# Minibinder design against an Immunity protein 63 domain-containing protein

The target was an Immunity protein 63 domain-containing protein from an Anaerolineales bacterium.

Target sequence: MNLDELKQRLHDAGCNTGNYHIGEPWVVSDVYCLAKRNGRFYFFYTERGQDSPPEKIFDNEAEACQYYYDFVMNIRHNHLVGFYQSANSLQRHAAFLEKHGIATTYDKIPYGGWHDPRYRLFVEGMAIFTVRQLLPNLPLNDQSELPHAD

Starting binder: MEEELERERAVILRVVRRAFKPVFGFGEIIIKVEEAESGDEPYFRVSVKFDGAKEPYEHDVYMRDGRIYEVKSSAKDLKPLAAIIKQIFQDQ

Co-folded model of the target and the binder:
Amino acid sequence: MNLDELKQRLHDAGCNTGNYHIGEPWVVSDVYCLAKRNGRFYFFYTERGQDSPPEKIFDNEAEACQYYYDFVMNIRHNHLVGFYQSANSLQRHAAFLEKHGIATTYDKIPYGGWHDPRYRLFVEGMAIFTVRQLLPNLPLNDQSELPHAD
Amino acid sequence: MEEELERERAVILRVVRRAFKPVFGFGEIIIKVEEAESGDEPYFRVSVKFDGAKEPYEHDVYMRDGRIYEVKSSAKDLKPLAAIIKQIFQDQ
């Protein structure tokens, strides 16, 4: 497995691009990266433009790619599919997905303070592909119309 | 292409990604950074959207000495997010 194949496999497995990065980390933060530098492969964390000392260094591309693949696959990959002001909108849209056999989770964030929250709807891993086929305009919001369930 | 412009783009991309991660969490976001000018003052037009969304969130970002010194948001309904971006800018 090379770096291009690794990227495709992580995508096809339903990994969230917010949880991994392949390449130099200059455009990302708060993520473990796999980067090729001078013929070697470095596994390290990056935050606020500062790279940690590498936790692993590989001379072999296939070994590096397999290590990183296994690492990323052990992360939980939630995908945001809905972003609401109304708890009722959250409930209706979650029920629609659950009725179609898609497990959901949700939370509530203090977006404008706890008096102005937002509700977030998530699906896990590969379920994102099924959701995108059902609902091409993600994320859903309070004004989103759902297809007829009938 | 100037190295300074590439470094400034990288700073902008990192700051914007950090600002949006707490809000969108595990969502995929698309960030576009375009060079722009208004009169005599250069700036970067930064468009951020969730993949598949119709409307981006747009911010005009002004750089000085390789650091973000001002961010102007065009959307009033993003005030809490604009405040988060400004705070991260000040922490740089």

All structures and outcomes here were predicted by modelling, and none was tested experimentally.

## Helix 1, strand 2 and the connecting loop

The first design changed binder Ala10 to Leu and Glu28 to Arg, and was predicted to be worse than the start. Ala10 had rested on target Trp26, and Glu28 had formed a salt bridge with target Arg132. The variant had no reliable pose. Putting one arginine opposite another may have caused repulsion, though the substitutions were not separated.

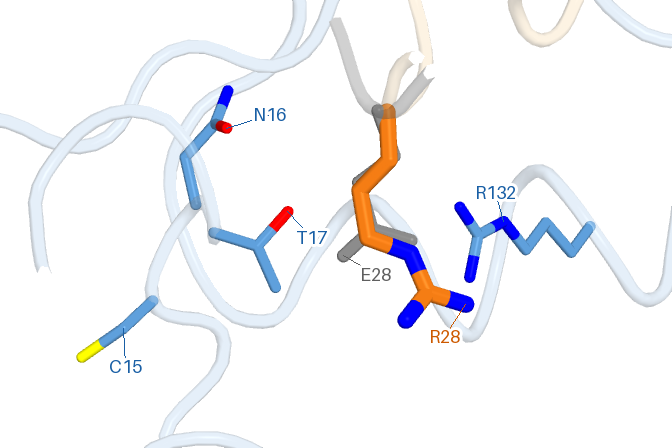
Binder Glu28 to Arg, overlaid on the earlier pose near target Thr17 and Arg132, with the old side chain gray, the new one orange and target residues blue. These views use one predicted model apiece and draw its polar contacts as dashes; the text goes by what most predictions agree on, which may be fewer bonds.

With Ala10 to Arg and Phe50 to Leu, the binder probably bound about as strongly as the start, which remained the working design. Arg10 still lay against target Trp26. On strand 2, Phe50 had covered target Leu80, Leu138 and Pro139, whereas the smaller leucine reached only Pro139. Binder Val23 also lost its backbone hydrogen bond to target Arg120. These losses either mattered little or were offset.

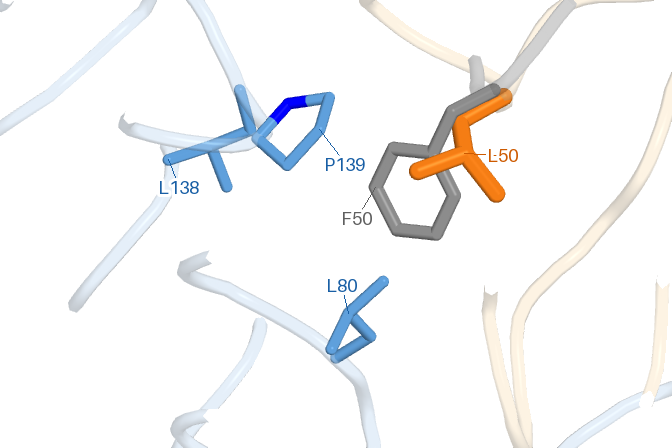
Binder Phe50 to Leu beside target Leu80, Leu138 and Pro139.

The complex with Phe26 to Ser, Phe50 to Met and Leu78 to Tyr was predicted to be less tight than the working design's. Phe26 had packed against target Asn19, with its backbone hydrogen-bonded to target Asn16, while Leu78 on helix 2 had only grazed target Tyr111. The variant could not be placed with confidence. Removing two aromatic rings may have cost too much packing, but no single cause stood out.

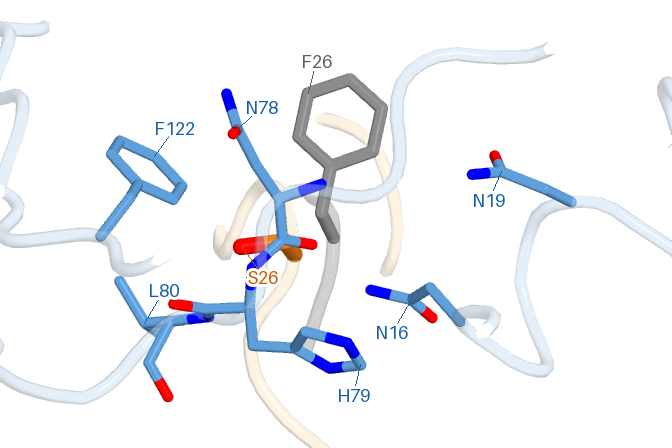
Binder Phe26 to Ser, overlaid on the earlier pose near target Asn16, Asn19 and Leu80.

Phe26 to Ala, Gly27 to Val and Glu28 to Asp together gave a far better prediction, and this became the working design. Ala26 kept the backbone bond to target Asn16 and packed on Gly18 instead of Asn19. Val27 added its own backbone bond to Asn16, which the glycine had only brushed. The shorter Asp28 kept the salt bridge to target Arg132 and gained packing and hydrogen bonds with target Thr17, including its backbone. Elsewhere, binder Asp51 met Arg132, and Ala10 eased away from target Trp26. The loop seemed to fit this polar patch more closely, though the credit could not be divided.

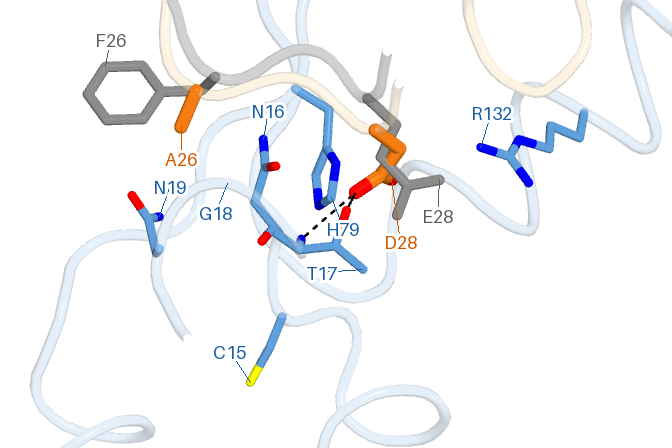
Binder Phe26 to Ala and Glu28 to Asp among target Asn16, Thr17, Gly18 and Arg132.

## Around Phe24 and the glycines

The variant with Phe24 to Leu, Leu78 to Met and Gln92 to His probably bound far less strongly than the working design. Phe24, at the end of helix 1, had packed against target Leu80 and Phe83, while the other two residues had only skimmed target Tyr111 and Arg48, respectively. No dependable pose emerged, and losing the ring from that hydrophobic patch was the likeliest explanation.

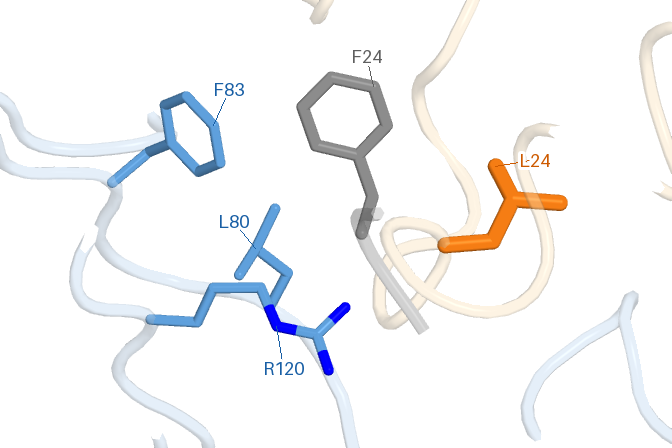
Binder Phe24 to Leu beside target Leu80, Phe83 and Arg120.

Changing Gly25 to Tyr and Gly52 to Gln produced a complex modelled as much less tight, with an uncertain pose. Gly25 had lightly touched target Arg120, and Gly52 the target loop from Pro136 to Leu138. Glycine allows close approach and unusual backbone angles, so a side chain at either position may have crowded the target or distorted a binder loop.

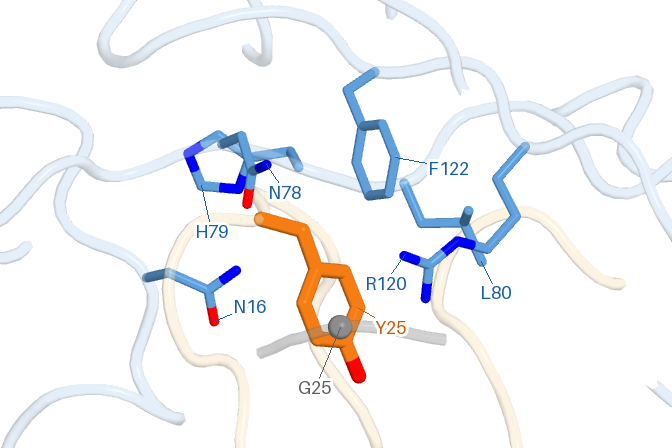
Binder Gly25 to Tyr, overlaid on the earlier pose near target Leu80, Arg120 and Phe122.

Arg18 to Tyr, Phe24 to Trp and Gly25 to Leu were together predicted to be far worse than the working design. Arg18 on helix 1 had formed a salt bridge with target Asp30 and packed against Ser29 and Arg48, despite sharing the latter's charge. Tyrosine could not supply that bridge, and the other substitutions added bulk near target Leu80 and Arg120. Any of these might explain why no convincing pose was found.

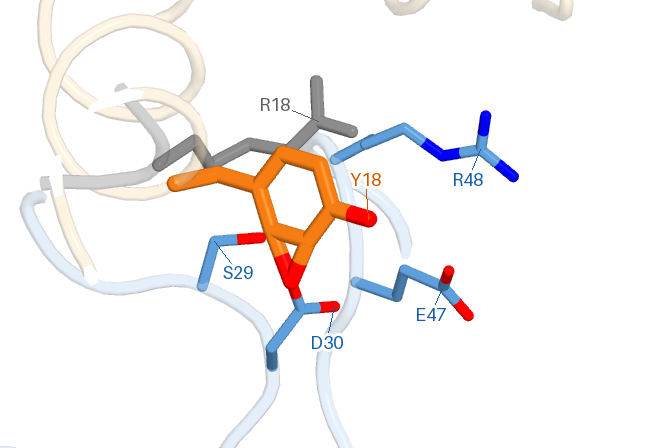
Binder Arg18 to Tyr near target Ser29, Asp30 and Arg48.

With Val27 to Phe and Leu81 to Lys, binding was probably much weaker, and the binder's placement was again unresolved. The ring may have crowded the loop where Val27 had bonded to target Asn16. Alternatively, a charged lysine may have been a poor replacement for Leu81, which had packed against target Tyr111.

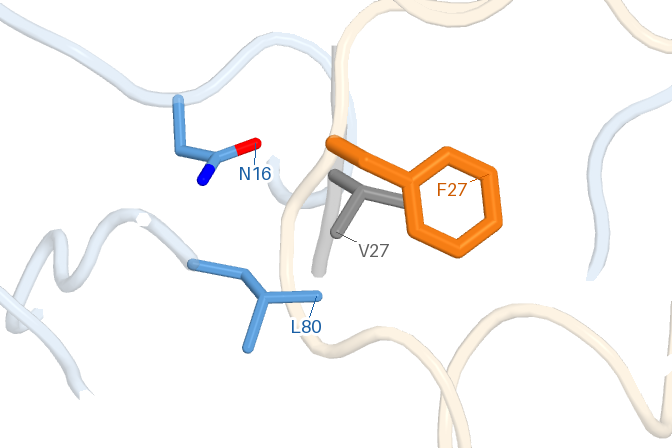
Binder Val27 to Phe near target Asn16 and Leu80.

## Helix 1 and the target's Trp26 loop

The complex carrying Ala10 to Arg and Lys32 to Glu was predicted to be about as tight as the working design's, and neither substitution was kept. The long arginine packed against target Trp26, which alanine now scarcely reached, but without a clear net benefit. Position 32 on strand 1 made no lasting target contact with either charge.

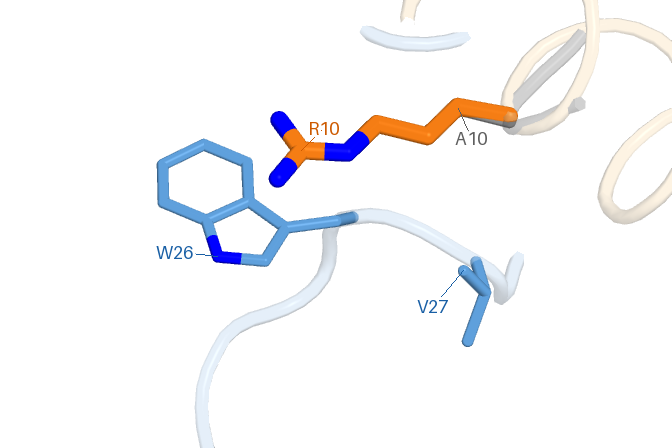
Binder Ala10 to Arg beside target Trp26 and Val27.

Ala10 to Val with Arg17 to Leu gave a worse prediction than the working design. Valine, like alanine, only grazed target Trp26 and Val27. Arg17 had packed on target Val28, whereas leucine met target Val27. Binder Lys21 gained a hydrogen bond to the backbone of target Gly18, but binder Arg14 lost packing on target Val28 and Gly49, as did binder Arg18 on target Asp30. Helix 1 seemed less well seated.

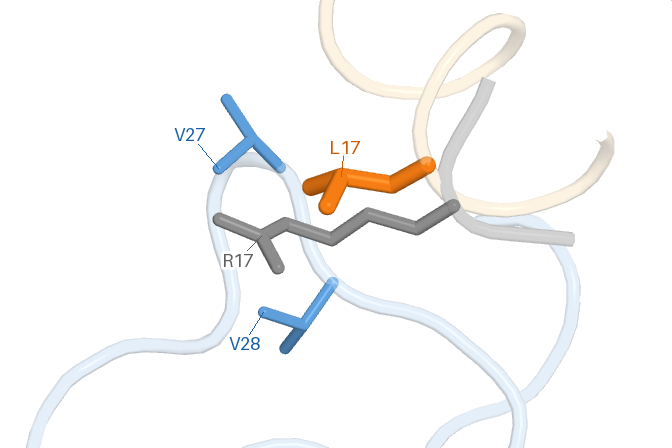
Binder Arg17 to Leu beside target Val27 and Val28.

The variant with Phe24 to Leu and Ala26 to Arg probably bound far less strongly, and it lacked a trustworthy pose. It again removed the ring from target Leu80 and Phe83, and put a long, charged side chain where alanine had sat against target Gly18. Both Leu24 designs fared badly, which cast suspicion on that substitution without isolating it.

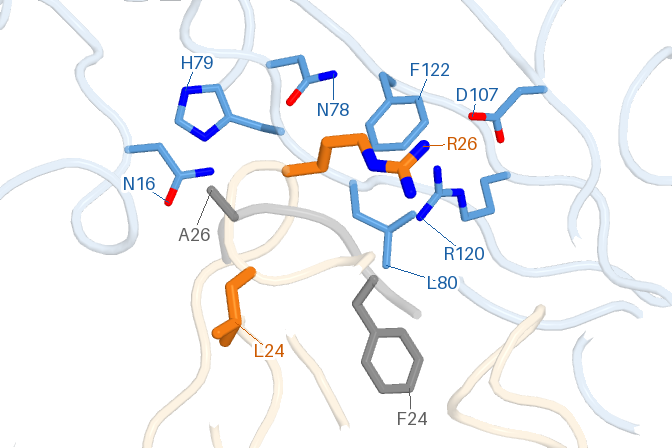
Binder Ala26 to Arg and Phe24 to Leu, overlaid on the earlier pose near target Asn16, Leu80 and Arg120.

With Ala10 to Arg and Ser73 to Thr, the complex was predicted to be tighter, and it became the working design. Arg10 again reached target Trp26, an aromatic partner well suited to arginine's flat, charged end. Loop position 73 made no persistent target contact before or after. Because earlier Arg10 designs had only tied, the contacts did not fully explain the gain.

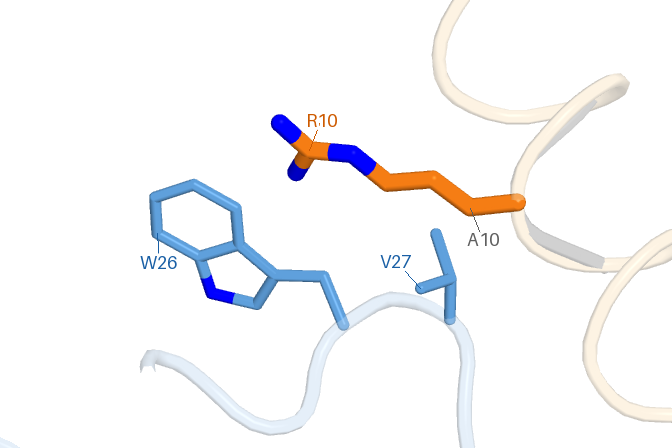
Binder Ala10 to Arg next to target Trp26 and Val27.

## Along helix 1 and into the loop

Val23 to Leu with Val27 to Leu was predicted to be far worse than the working design. Val23 had packed against target Phe83 and Tyr111 and made a backbone bond to Arg120; leucine kept only Tyr111. Leu27 traded the bond to target Asn16 for packing on Leu138 and Pro139. Binder Lys21 gained a bond to target Gly18, but binder Asp51 lost its salt bridge to target Arg132, and binder Lys54 its backbone bond to target Asn137. The longer side chains may have shifted the binder.

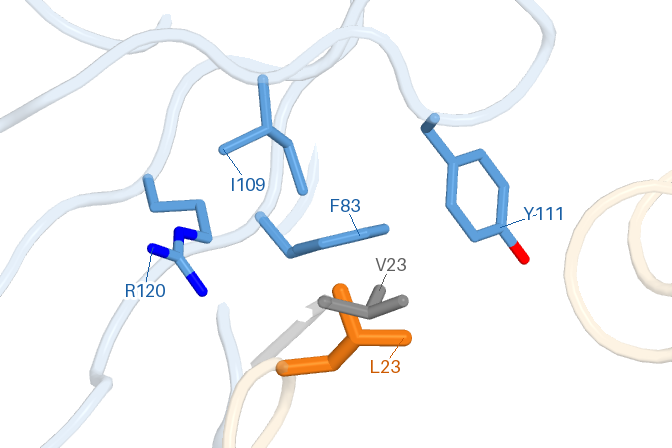
Binder Val23 to Leu among target Phe83, Ile109, Tyr111 and Arg120.

The variant with Pro22 to Glu and Asp28 to Gln probably bound about as strongly, so the working design stood. Glu22 kept proline's hydrogen bond to target Arg120, which used only the backbone. Neutral Gln28 gave up the bonds to target Thr17 and the bridge to Arg132. Binder Arg18 and Lys54 also lost contacts. New ones, from binder Lys21 to target Gly18 and binder Ile84 to target Tyr111, may have compensated.

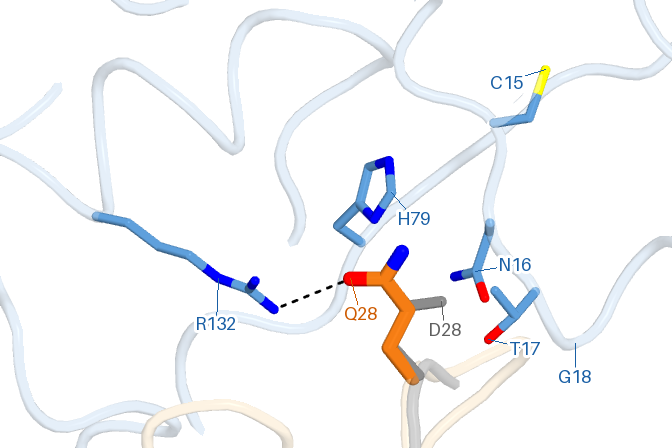
Binder Asp28 to Gln near target Asn16, Thr17 and Arg132.

Leu13 to Met with Glu58 to Ile gave a complex predicted to be tighter, and both were kept. Methionine packed against target Val27 as leucine had, and position 58 on strand 3 had no sustained target contact in either form. Isoleucine suits strands and may have steadied the fold, but the contacts left the gain unexplained.

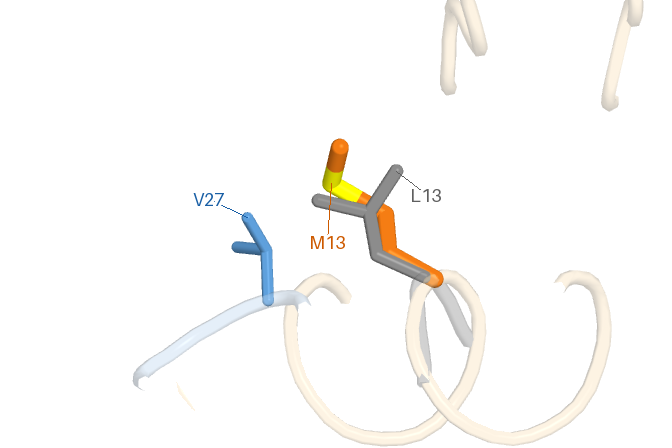
Binder Leu13 to Met beside target Val27.

## The whole interface

That design was the best overall, with a confidently modelled interface and a far better prediction than the start. It carried Ala10 to Arg, Leu13 to Met, Phe26 to Ala, Gly27 to Val, Glu28 to Asp, Ser73 to Thr and Glu58 to Ile.

Final binder: MEEELERERRVIMRVVRRAFKPVFGAVDIIIKVEEAESGDEPYFRVSVKFDGAKEPYIHDVYMRDGRIYEVKTSAKDLKPLAAIIKQIFQDQ

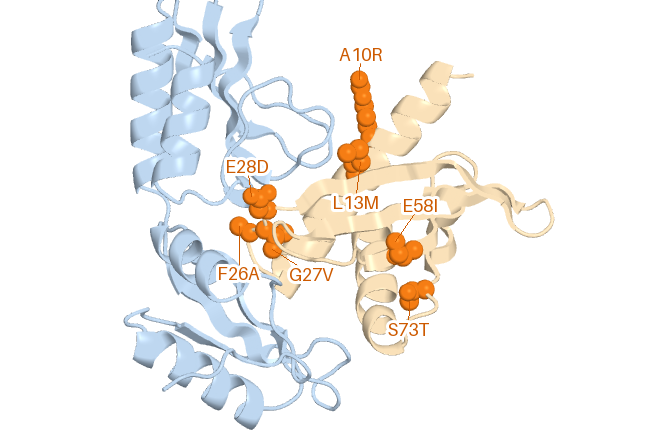
The final complex, with the target pale blue, the binder pale orange and side chains that differ from the start as orange spheres.

The predictions favored a helix 1 with long side chains: Arg10, Met13, Arg14 and Arg17 along target Trp26 to Val28, and a positive Arg18 opposite target Asp30. They favored compact Val23 and aromatic Phe24 on the hydrophobic patch of target Leu80, Phe83 and Tyr111, with nonpolar Pro80 and Leu81 from binder helix 2 also against Tyr111.

The preferred binder loop had small residues at positions 25 to 27 beside target Asn16 and Gly18, and Asp28 at target Thr17, although a design with Gln28 tied. In the other loop, binder Asp51 paired with target Arg132, and binder residues 52 to 54 made backbone bonds to target Asn137 and Leu138.

Though drawn only from combined substitutions, the predictions argued against replacing the binder's Phe24, Arg17 or Arg18, enlarging its Val23, Val27, Gly25 or Gly52, or placing a positive charge at its positions 26, 28 or 81.